Tuning an antibody against a YlxR family protein

This antibody covers a surface of a Mesomycoplasma YlxR family protein where a helix rich in charged residues lies near a short stretch of loop and strand. All structures and binding outcomes here are computed predictions, not assay results.

Target sequence: MKNNKSYSRKCIFTGEILEIDKLLRFTKNKSNIVIFDKDKNLQGRGSYLKNDFEIVTKALDKKSFNRSFKMNISKENYEELRKEVILFYGKN

Starting antibody Fv: VH: QVQLVQSGAELKKPGASVKLSCKASGYTFTDFYISWVKQATGQGLEWIGEIFPDTGRTYYNEKFKGRATLTADKSTSTAYMELRSLRSEDSAVYFCARGDDFNYFDIWGTGTTVTVSS VL: DIQMTQSPSSLSASVGDRVTITCKASDHINSKLAWYQQKPGQAPRLLISGASTLQTGVPSRFSGSGTGKDYTLTISSLQPEDFATYYCQQVLTTPYTFGGGTKVEIK

Modelled complex:
């Protein structure tokens, strides 16, 4: 039985269409906080970034979720996401 | 008007260091990456690295890693590139350029000529 | 690193000619490609972003096309002011590598 969760999404920073296993997922909760959905199991509308430390870091620098979630995301939220991304990639 | 103004020509001896400046005006300096590009006489363009002034985050071409240092001063809207342990092959024109939201270099400085001679 | 191979390295053409310059990436770059014009003694000027998006103030005789690894800059009717060197650049991932350049000389 083939896994039917094999699908593609667009990276909001590069515009590349990639299979889901090559992407990181971020979602916005009901308090308008963007959450790094490491396991891809949280509810809500997702925004996706290519699973690449440089791409993700640049997307956070450029505040890319403001456009994809159509709101101003706080500086504190971006700082927390940066910390989580650094931990996620944590090693060389 | 959006512009990048670069420092004047430099004459250096091998082994010395040089620090080039790139002053931005007409836009929000902290919103855009600044890249540095080398062009030796009669040669093509070579990307050195970039800095995001808001965070100080840098990315370097491996060829220049360890010799080039990129910094930015938010209070003066000025980006800097320091190139250490100069050699004759470092003689070139060095440009700064602004990367737009999609990393295209939409604004370029006028370039700074560095001459390294013994 | 993504290498950019640009051809030809130089060409001579007459005013009014159609000129085509090609750029091939060593890996797919998803149209994250720029074209620059550089005249002697000047900084490069961005002509085209996103492989095909003409920048403000750039004459409509310039156009860009391509996808994947293969990209083309076309000048539909060469003018005397188009004497310059042209560079492609990929901006998908660092290092943001340039093609080797194409020098366009007017006969």
């Amino acid at each position: 039985m083939k896994n039917n969760k094999s699908y593609s999404r667009k990276c909001i920073f590069t515009g590349e269409i990639l299979e889901i296993d090559k992407l990181l997922r971020f979602t916005k909760n009901k308090s308008n906080i963007v959450i790094f959905d490491k396991d891809k199991n949280l509810q809500g509308r997702g925004s996706y970034l290519k699973n690449d430390f440089e791409i993700v870091t640049k997307a956070l620098d450029k505040k890319s979720f403001n456009r994809s979630f159509k709101m101003n995301i706080s500086k504190e939220n971006y700082e927390e996401l940066r910390k989580e991304v650094i931990l996620f990639y944590g090693k060389n | 008007q959006v512009q990048l103004v670069q420092s004047g020509a430099e004459l250096k001896k091998p082994g010395a260091s040089v620090k080039l400046s790139c002053k931005a005006s007409g836009y929000t300096f902290t919103d855009f990456y600044i890249s540095w590009v080398k062009q030796a006489t009669g040669q093509g363009l070579e990307w050195i690295g970039e800095i995001f002034p808001d965070t100080g985050r840098t990315y370097y071409n491996e060829k220049f890693k360890g010799r080039a240092t990129l910094t930015a001063d938010k209070s003066t809207s000025t980006a800097y590139m320091e190139l250490r342990s100069l050699r004759s092959e470092d003689s070139a024109v060095y440009f700064c350029a602004r990367g737009d939201d999609f990393n295209y270099f939409d604004i370029w400085g006028t370039g700074t000529t560095v001459t390294v001679s013994s | 690193d993504i290498q950019m191979t640009q051809s030809p390295s130089s060409l001579s053409a007459s005013v009014g000619d159609r000129v085509t310059i090609t750029c091939k990436a060593s890996d797919h770059i998803n149209s994250k490609l720029a074209w620059y014009q550089q005249k002697p003694g000047q900084a490069p000027r961005l002509l085209i972003s996103g492989a095909s998006t003409l920048q403000t103030g750039v004459p409509s005789r310039f156009s860009g096309s391509g996808t994947g690894k293969d990209y083309t800059l076309t000048i539909s009717s060469l003018q005397p002011e188009d004497f310059a060197t042209y560079y492609c650049q990929q901006v998908l991932t660092t290092p943001y590598t340039f093609g080797g350049g194409t020098k366009v000389e007017i006969k």

HC and LC mark the antibody's heavy and light chain residues, numbered sequentially along each chain. Each mutant is built on and compared with the current lead, the best design so far.

The first mutant combines HC D100T and LC T94S. HC Asp100 only grazes target Lys62, while LC Thr94 rests against target Glu54 and hydrogen-bonds to it through backbone and side chain. If both mutations are introduced, binding is predicted to improve, and this becomes the current lead. LC Ser94 keeps a hydrogen bond to Glu54, and HC Phe102 settles against target Phe13 and Thr14. Neither mutation can take the credit alone.

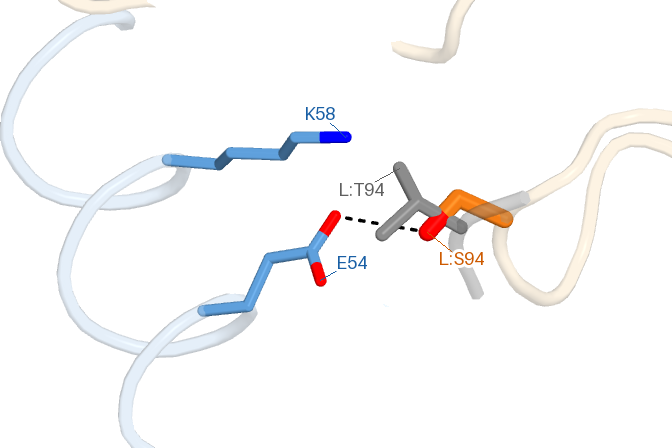
LC T94S beside target Glu54 and Lys58, with the old side chain gray, the new one orange and target residues blue. In every panel, a dashed line is a polar contact in that particular model; the text goes by what most predictions agree on, which may be fewer bonds.

HC D101N removes the charge from an aspartate that lightly touches target Phe13, Lys62 and Arg67. The mutation strongly disfavors predicted binding and is dropped. The antibody can no longer be placed reliably on the target. Negative charge near those basic residues may matter even without close contact.

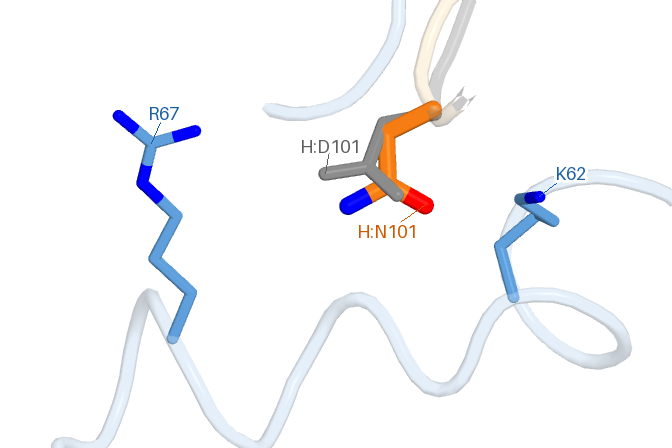
HC D101N with target Lys62 and Arg67.

HC F102Q replaces the ring lying against target Phe13 and Thr14 with an amide. According to the model, binding is essentially unaffected, so the current lead stays. HC Gln102 just reaches target Arg67, and HC Asn103 gains a hydrogen bond to target Lys62, which may offset the lost packing.

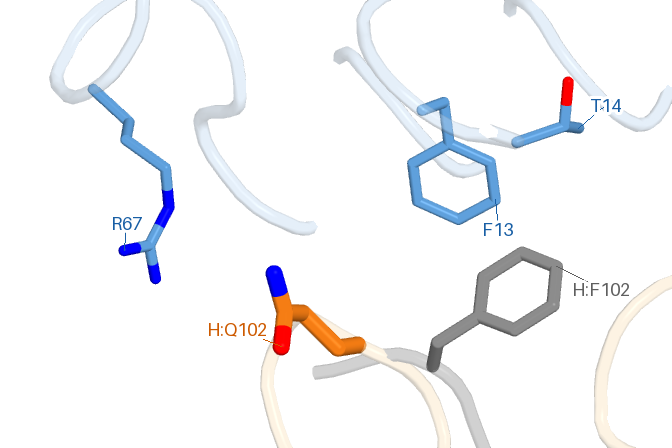
HC F102Q with target Phe13, Thr14 and Arg67.

HC Y33D changes a tyrosine that lies across target Lys58, Asp61 and Lys62 and hydrogen-bonds to Asp61. With aspartate in place, predicted binding falls, and the tyrosine is kept. HC Asp33 forms a salt bridge with Lys62, and HC Asp54 with target Lys63, but these apparently cannot replace the ring and its hydroxyl.

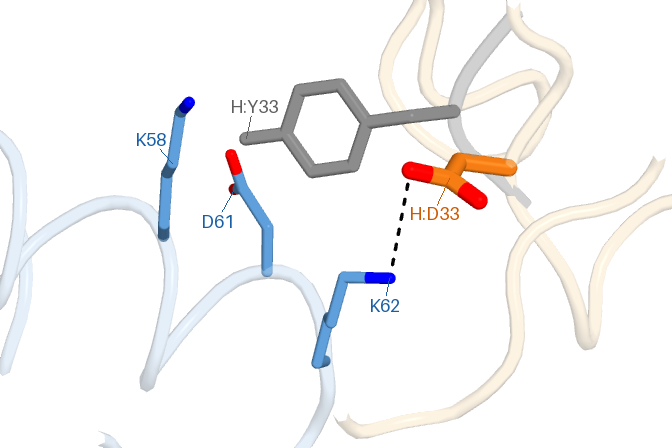
HC Y33D with target Lys58, Asp61 and Lys62.

HC F52L swaps the ring resting on target Asp61 for a branched side chain. If it is introduced, binding is expected to weaken sharply, so it is set aside. No dependable bound arrangement emerges. A flat aromatic face may fit this part of the helix better than leucine does.

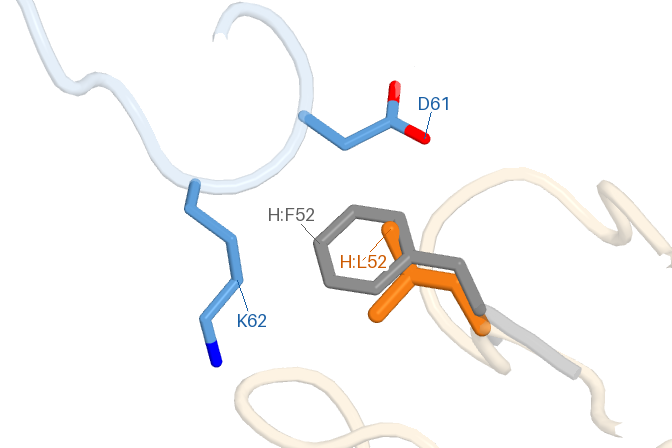
HC F52L with target Asp61 and Lys62.

The next mutant pairs HC Y33L with HC T100Y, changing the tyrosine on target Lys58, Asp61 and Lys62 and a threonine that brushes Lys62. Together they heavily disfavor modelled binding and are discarded. The antibody's placement is uncertain, so lost tyrosine contacts and added bulk at HC position 100 both remain possible causes.

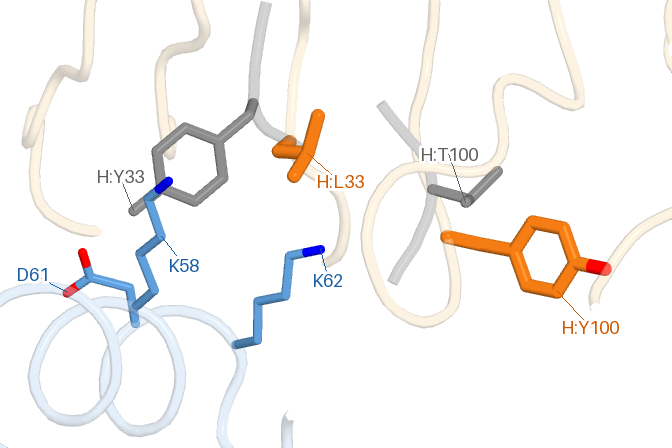
HC Y33L and HC T100Y with target Lys58, Asp61 and Lys62.

HC Y33F removes the hydroxyl that bonds to target Asp61, while HC F102D replaces the ring on target Phe13 and Thr14 with an acid. In the model, the pair greatly decreases binding, and neither is kept. The complex is too uncertain to read contacts from. The hydroxyl may matter, but the new aspartate could also be responsible.

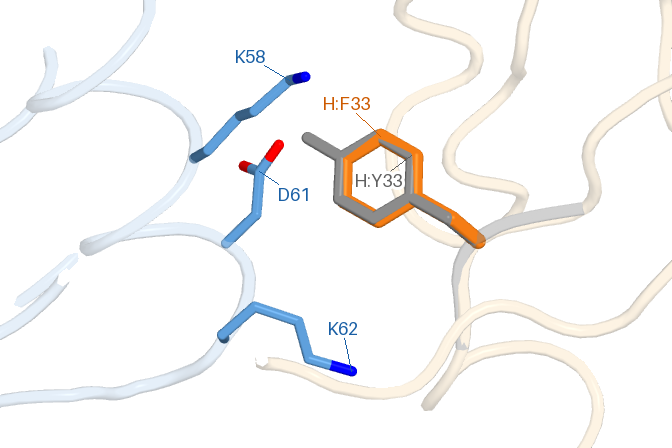
HC Y33F, overlaid on the current lead's pose, with target Lys58, Asp61 and Lys62.

HC G99E adds an acidic side chain where glycine makes only glancing contact with target Lys62. With it in place, predicted binding rises sharply, and this mutant becomes the current lead. HC Glu99 forms a salt bridge with Lys62, HC Asn103 hydrogen-bonds to the same lysine, and HC Asp31 pairs with target Lys63. Meanwhile HC Phe102 shifts from target Phe13 and Thr14 to Arg67, and HC Tyr33 loses its packing on target Lys58. Better charge pairing probably outweighs those losses.

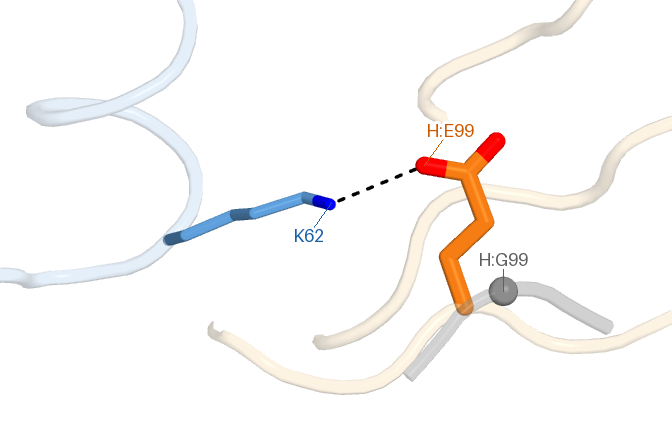
HC G99E with target Lys62.

HC D101P replaces an aspartate that now forms a salt bridge with target Arg67. If proline goes in, binding is predicted to weaken, so the aspartate stays. HC Pro101 merely skims target Phe13 and Lys62. As with asparagine here, losing the negative charge is a likely cause.

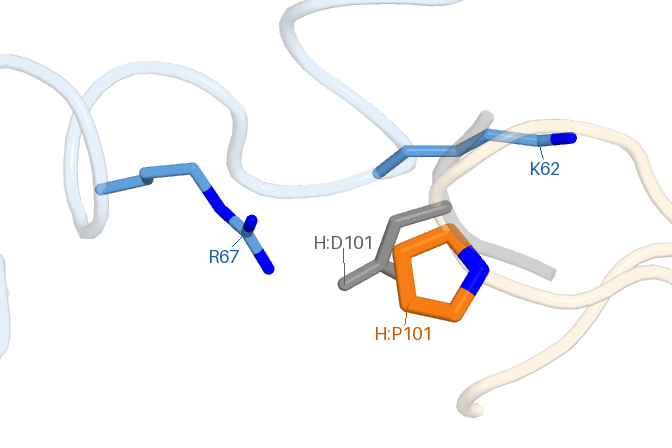
HC D101P with target Lys62 and Arg67.

LC K32R exchanges a lysine that hydrogen-bonds to the backbone of target Phe13 for arginine. This mutation favors predicted binding and joins the current lead. LC Arg32 bonds to the backbone of both Phe13 and Thr14 and lies against Thr14, while HC Phe102 regains its contact with Phe13. Arginine's broad guanidinium group seems well suited to the backbone carbonyls of this target loop.

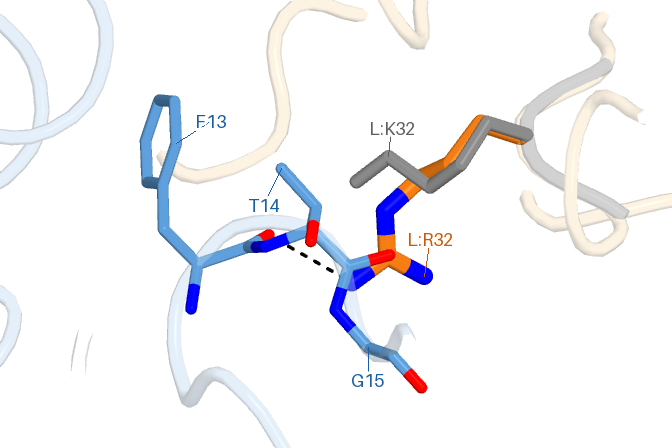
LC K32R with target Phe13, Thr14 and Gly15.

LC N30Y and LC R32S change that arginine along with an asparagine that bonds to the backbone of target Thr14 and Gly15 and leans on Glu16. According to the model, they decrease binding greatly, and both are dropped. LC Tyr30 still meets Glu16, but LC Ser32 hardly reaches Thr14. The backbone hydrogen bonds from both positions are gone, which probably explains the fall.

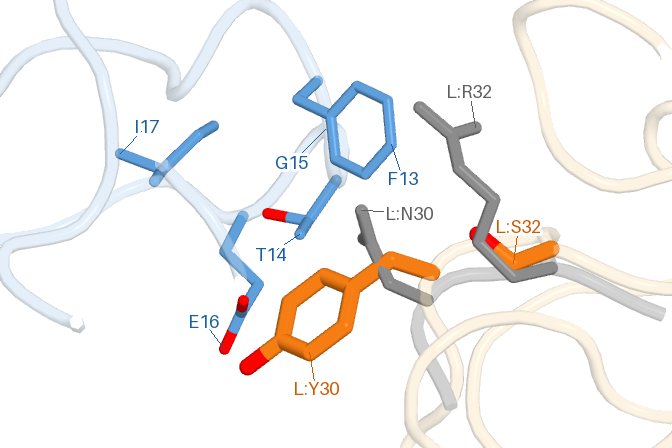
LC N30Y and LC R32S with target Phe13 through Ile17.

HC F102R puts a positive charge in place of the ring touching target Phe13 and Arg67. With it, computed binding stays about level, and the current lead is unchanged. HC Arg102 lies against Arg67 despite their like charges, suggesting a tolerant position.

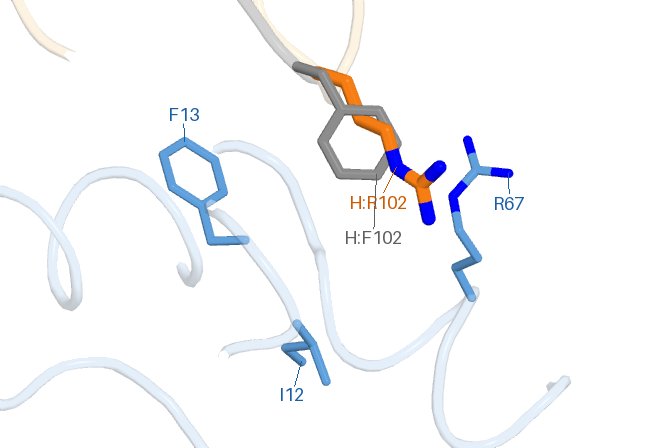
HC F102R with target Ile12, Phe13 and Arg67.

HC F102V trades the same ring for a small branched side chain. If it is introduced, binding is expected to stay about the same, and phenylalanine is retained. HC Val102 only brushes target Phe13, so the ring's packing seems to contribute little.

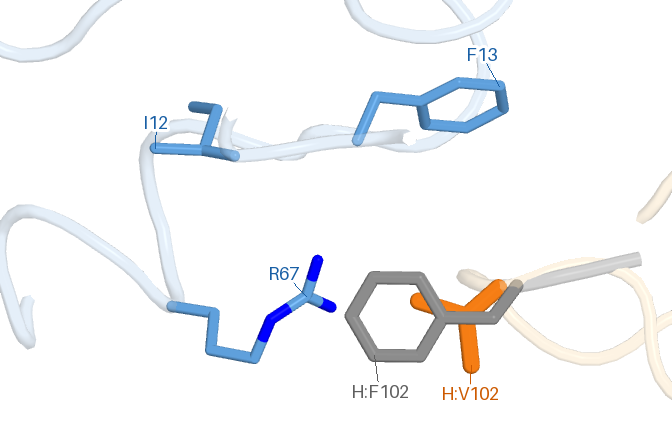
HC F102V with target Ile12, Phe13 and Arg67.

HC T100R comes with LC N30K. The threonine's backbone bonds to target Lys62, and the asparagine holds the backbone of target Thr14 and Gly15. The combination strongly disfavors predicted binding and is not kept. HC Arg100 scarcely meets Lys62, and LC Lys30 retains only packing on target Glu16. Lost hydrogen bonds at either site could be responsible.

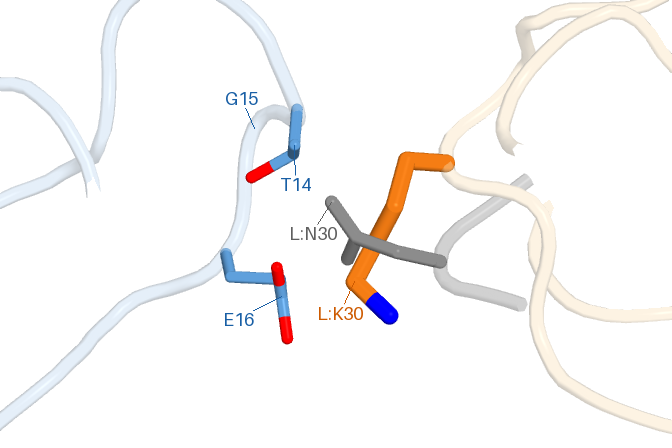
LC N30K with target Thr14, Gly15 and Glu16.

HC R57A and HC Y59H both face the helix. The arginine touches target Thr57 and forms a salt bridge with Asp61, though it sits near target Arg82, while the tyrosine covers target Glu54 and Lys58. In the model, the pair decreases binding greatly, so the current lead stands. HC Ala57 makes no lasting contact, whereas HC His59 keeps the tyrosine's partners. The lost salt bridge is a plausible cause, despite new contacts to Lys58 elsewhere, but neither mutation is tested alone.

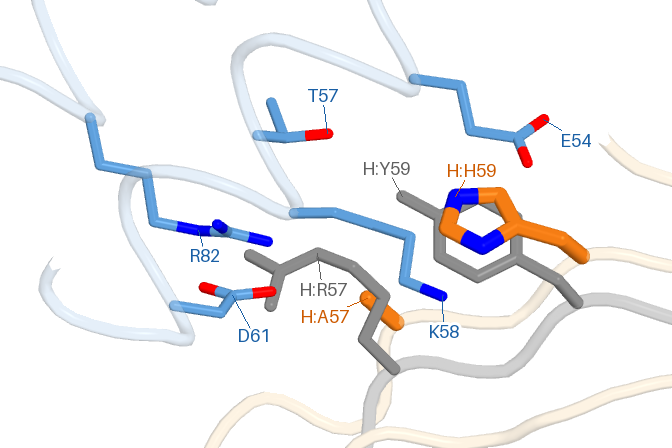
HC R57A and HC Y59H with target Glu54, Thr57, Lys58, Asp61 and Arg82.

HC T100D restores the starting aspartate where threonine's backbone bonds to target Lys62. With it in place, predicted binding stays roughly level, and threonine remains. The backbone bond survives, and HC Tyr33, Glu99 and Asn103 gain contacts with target Lys58. Either side chain seems acceptable, perhaps because the main chain makes the bond.

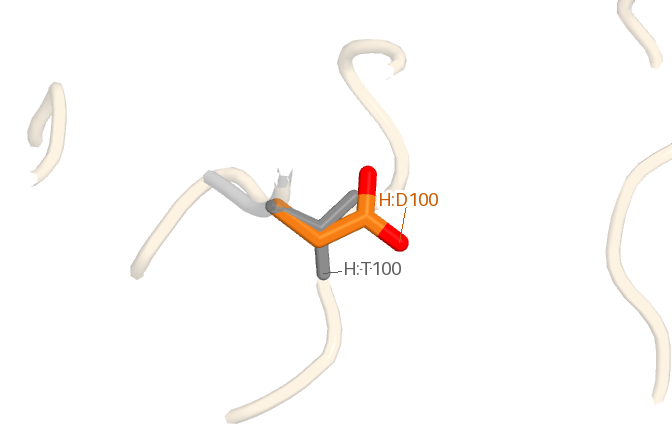
Close-up of HC T100D.

The best design overall carries HC G99E, HC D100T, LC K32R and LC T94S. It is predicted to bind far better than the starting antibody, with a confidently modelled interface.

Final sequence: VH: QVQLVQSGAELKKPGASVKLSCKASGYTFTDFYISWVKQATGQGLEWIGEIFPDTGRTYYNEKFKGRATLTADKSTSTAYMELRSLRSEDSAVYFCARETDFNYFDIWGTGTTVTVSS VL: DIQMTQSPSSLSASVGDRVTITCKASDHINSRLAWYQQKPGQAPRLLISGASTLQTGVPSRFSGSGTGKDYTLTISSLQPEDFATYYCQQVLTSPYTFGGGTKVEIK

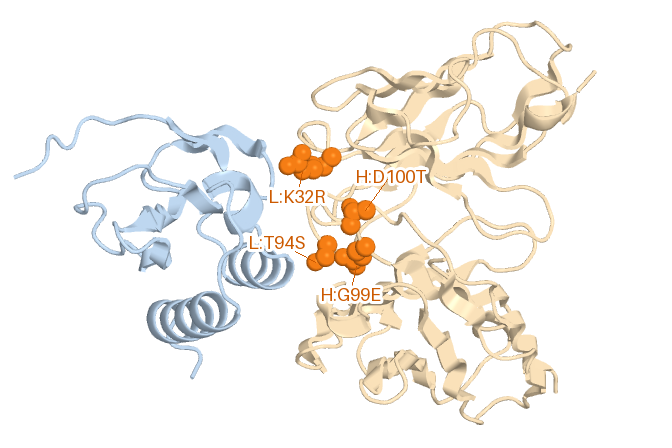
The final complex, with the target pale blue, the antibody pale orange and side chains that differ from the start as orange spheres.

The predictions favor acids facing the target's basic patch: glutamate at HC 99 for Lys62 and aspartate at HC 101 for Arg67. Around target Asp61, they favor keeping aromatic HC Tyr33 and Phe52, and probably the salt bridge from HC Arg57. Along target Phe13 to Gly15, they favor side chains that hydrogen-bond to the backbone, namely arginine at LC 32 and probably asparagine at LC 30.

HC 102 accepts glutamine, arginine or valine with little predicted change, and HC 100 accepts threonine or aspartate. The changes to avoid, by these predictions, are neutralizing HC Asp101, removing the rings beside target Asp61, and giving up the light chain's hydrogen bonds to the target loop.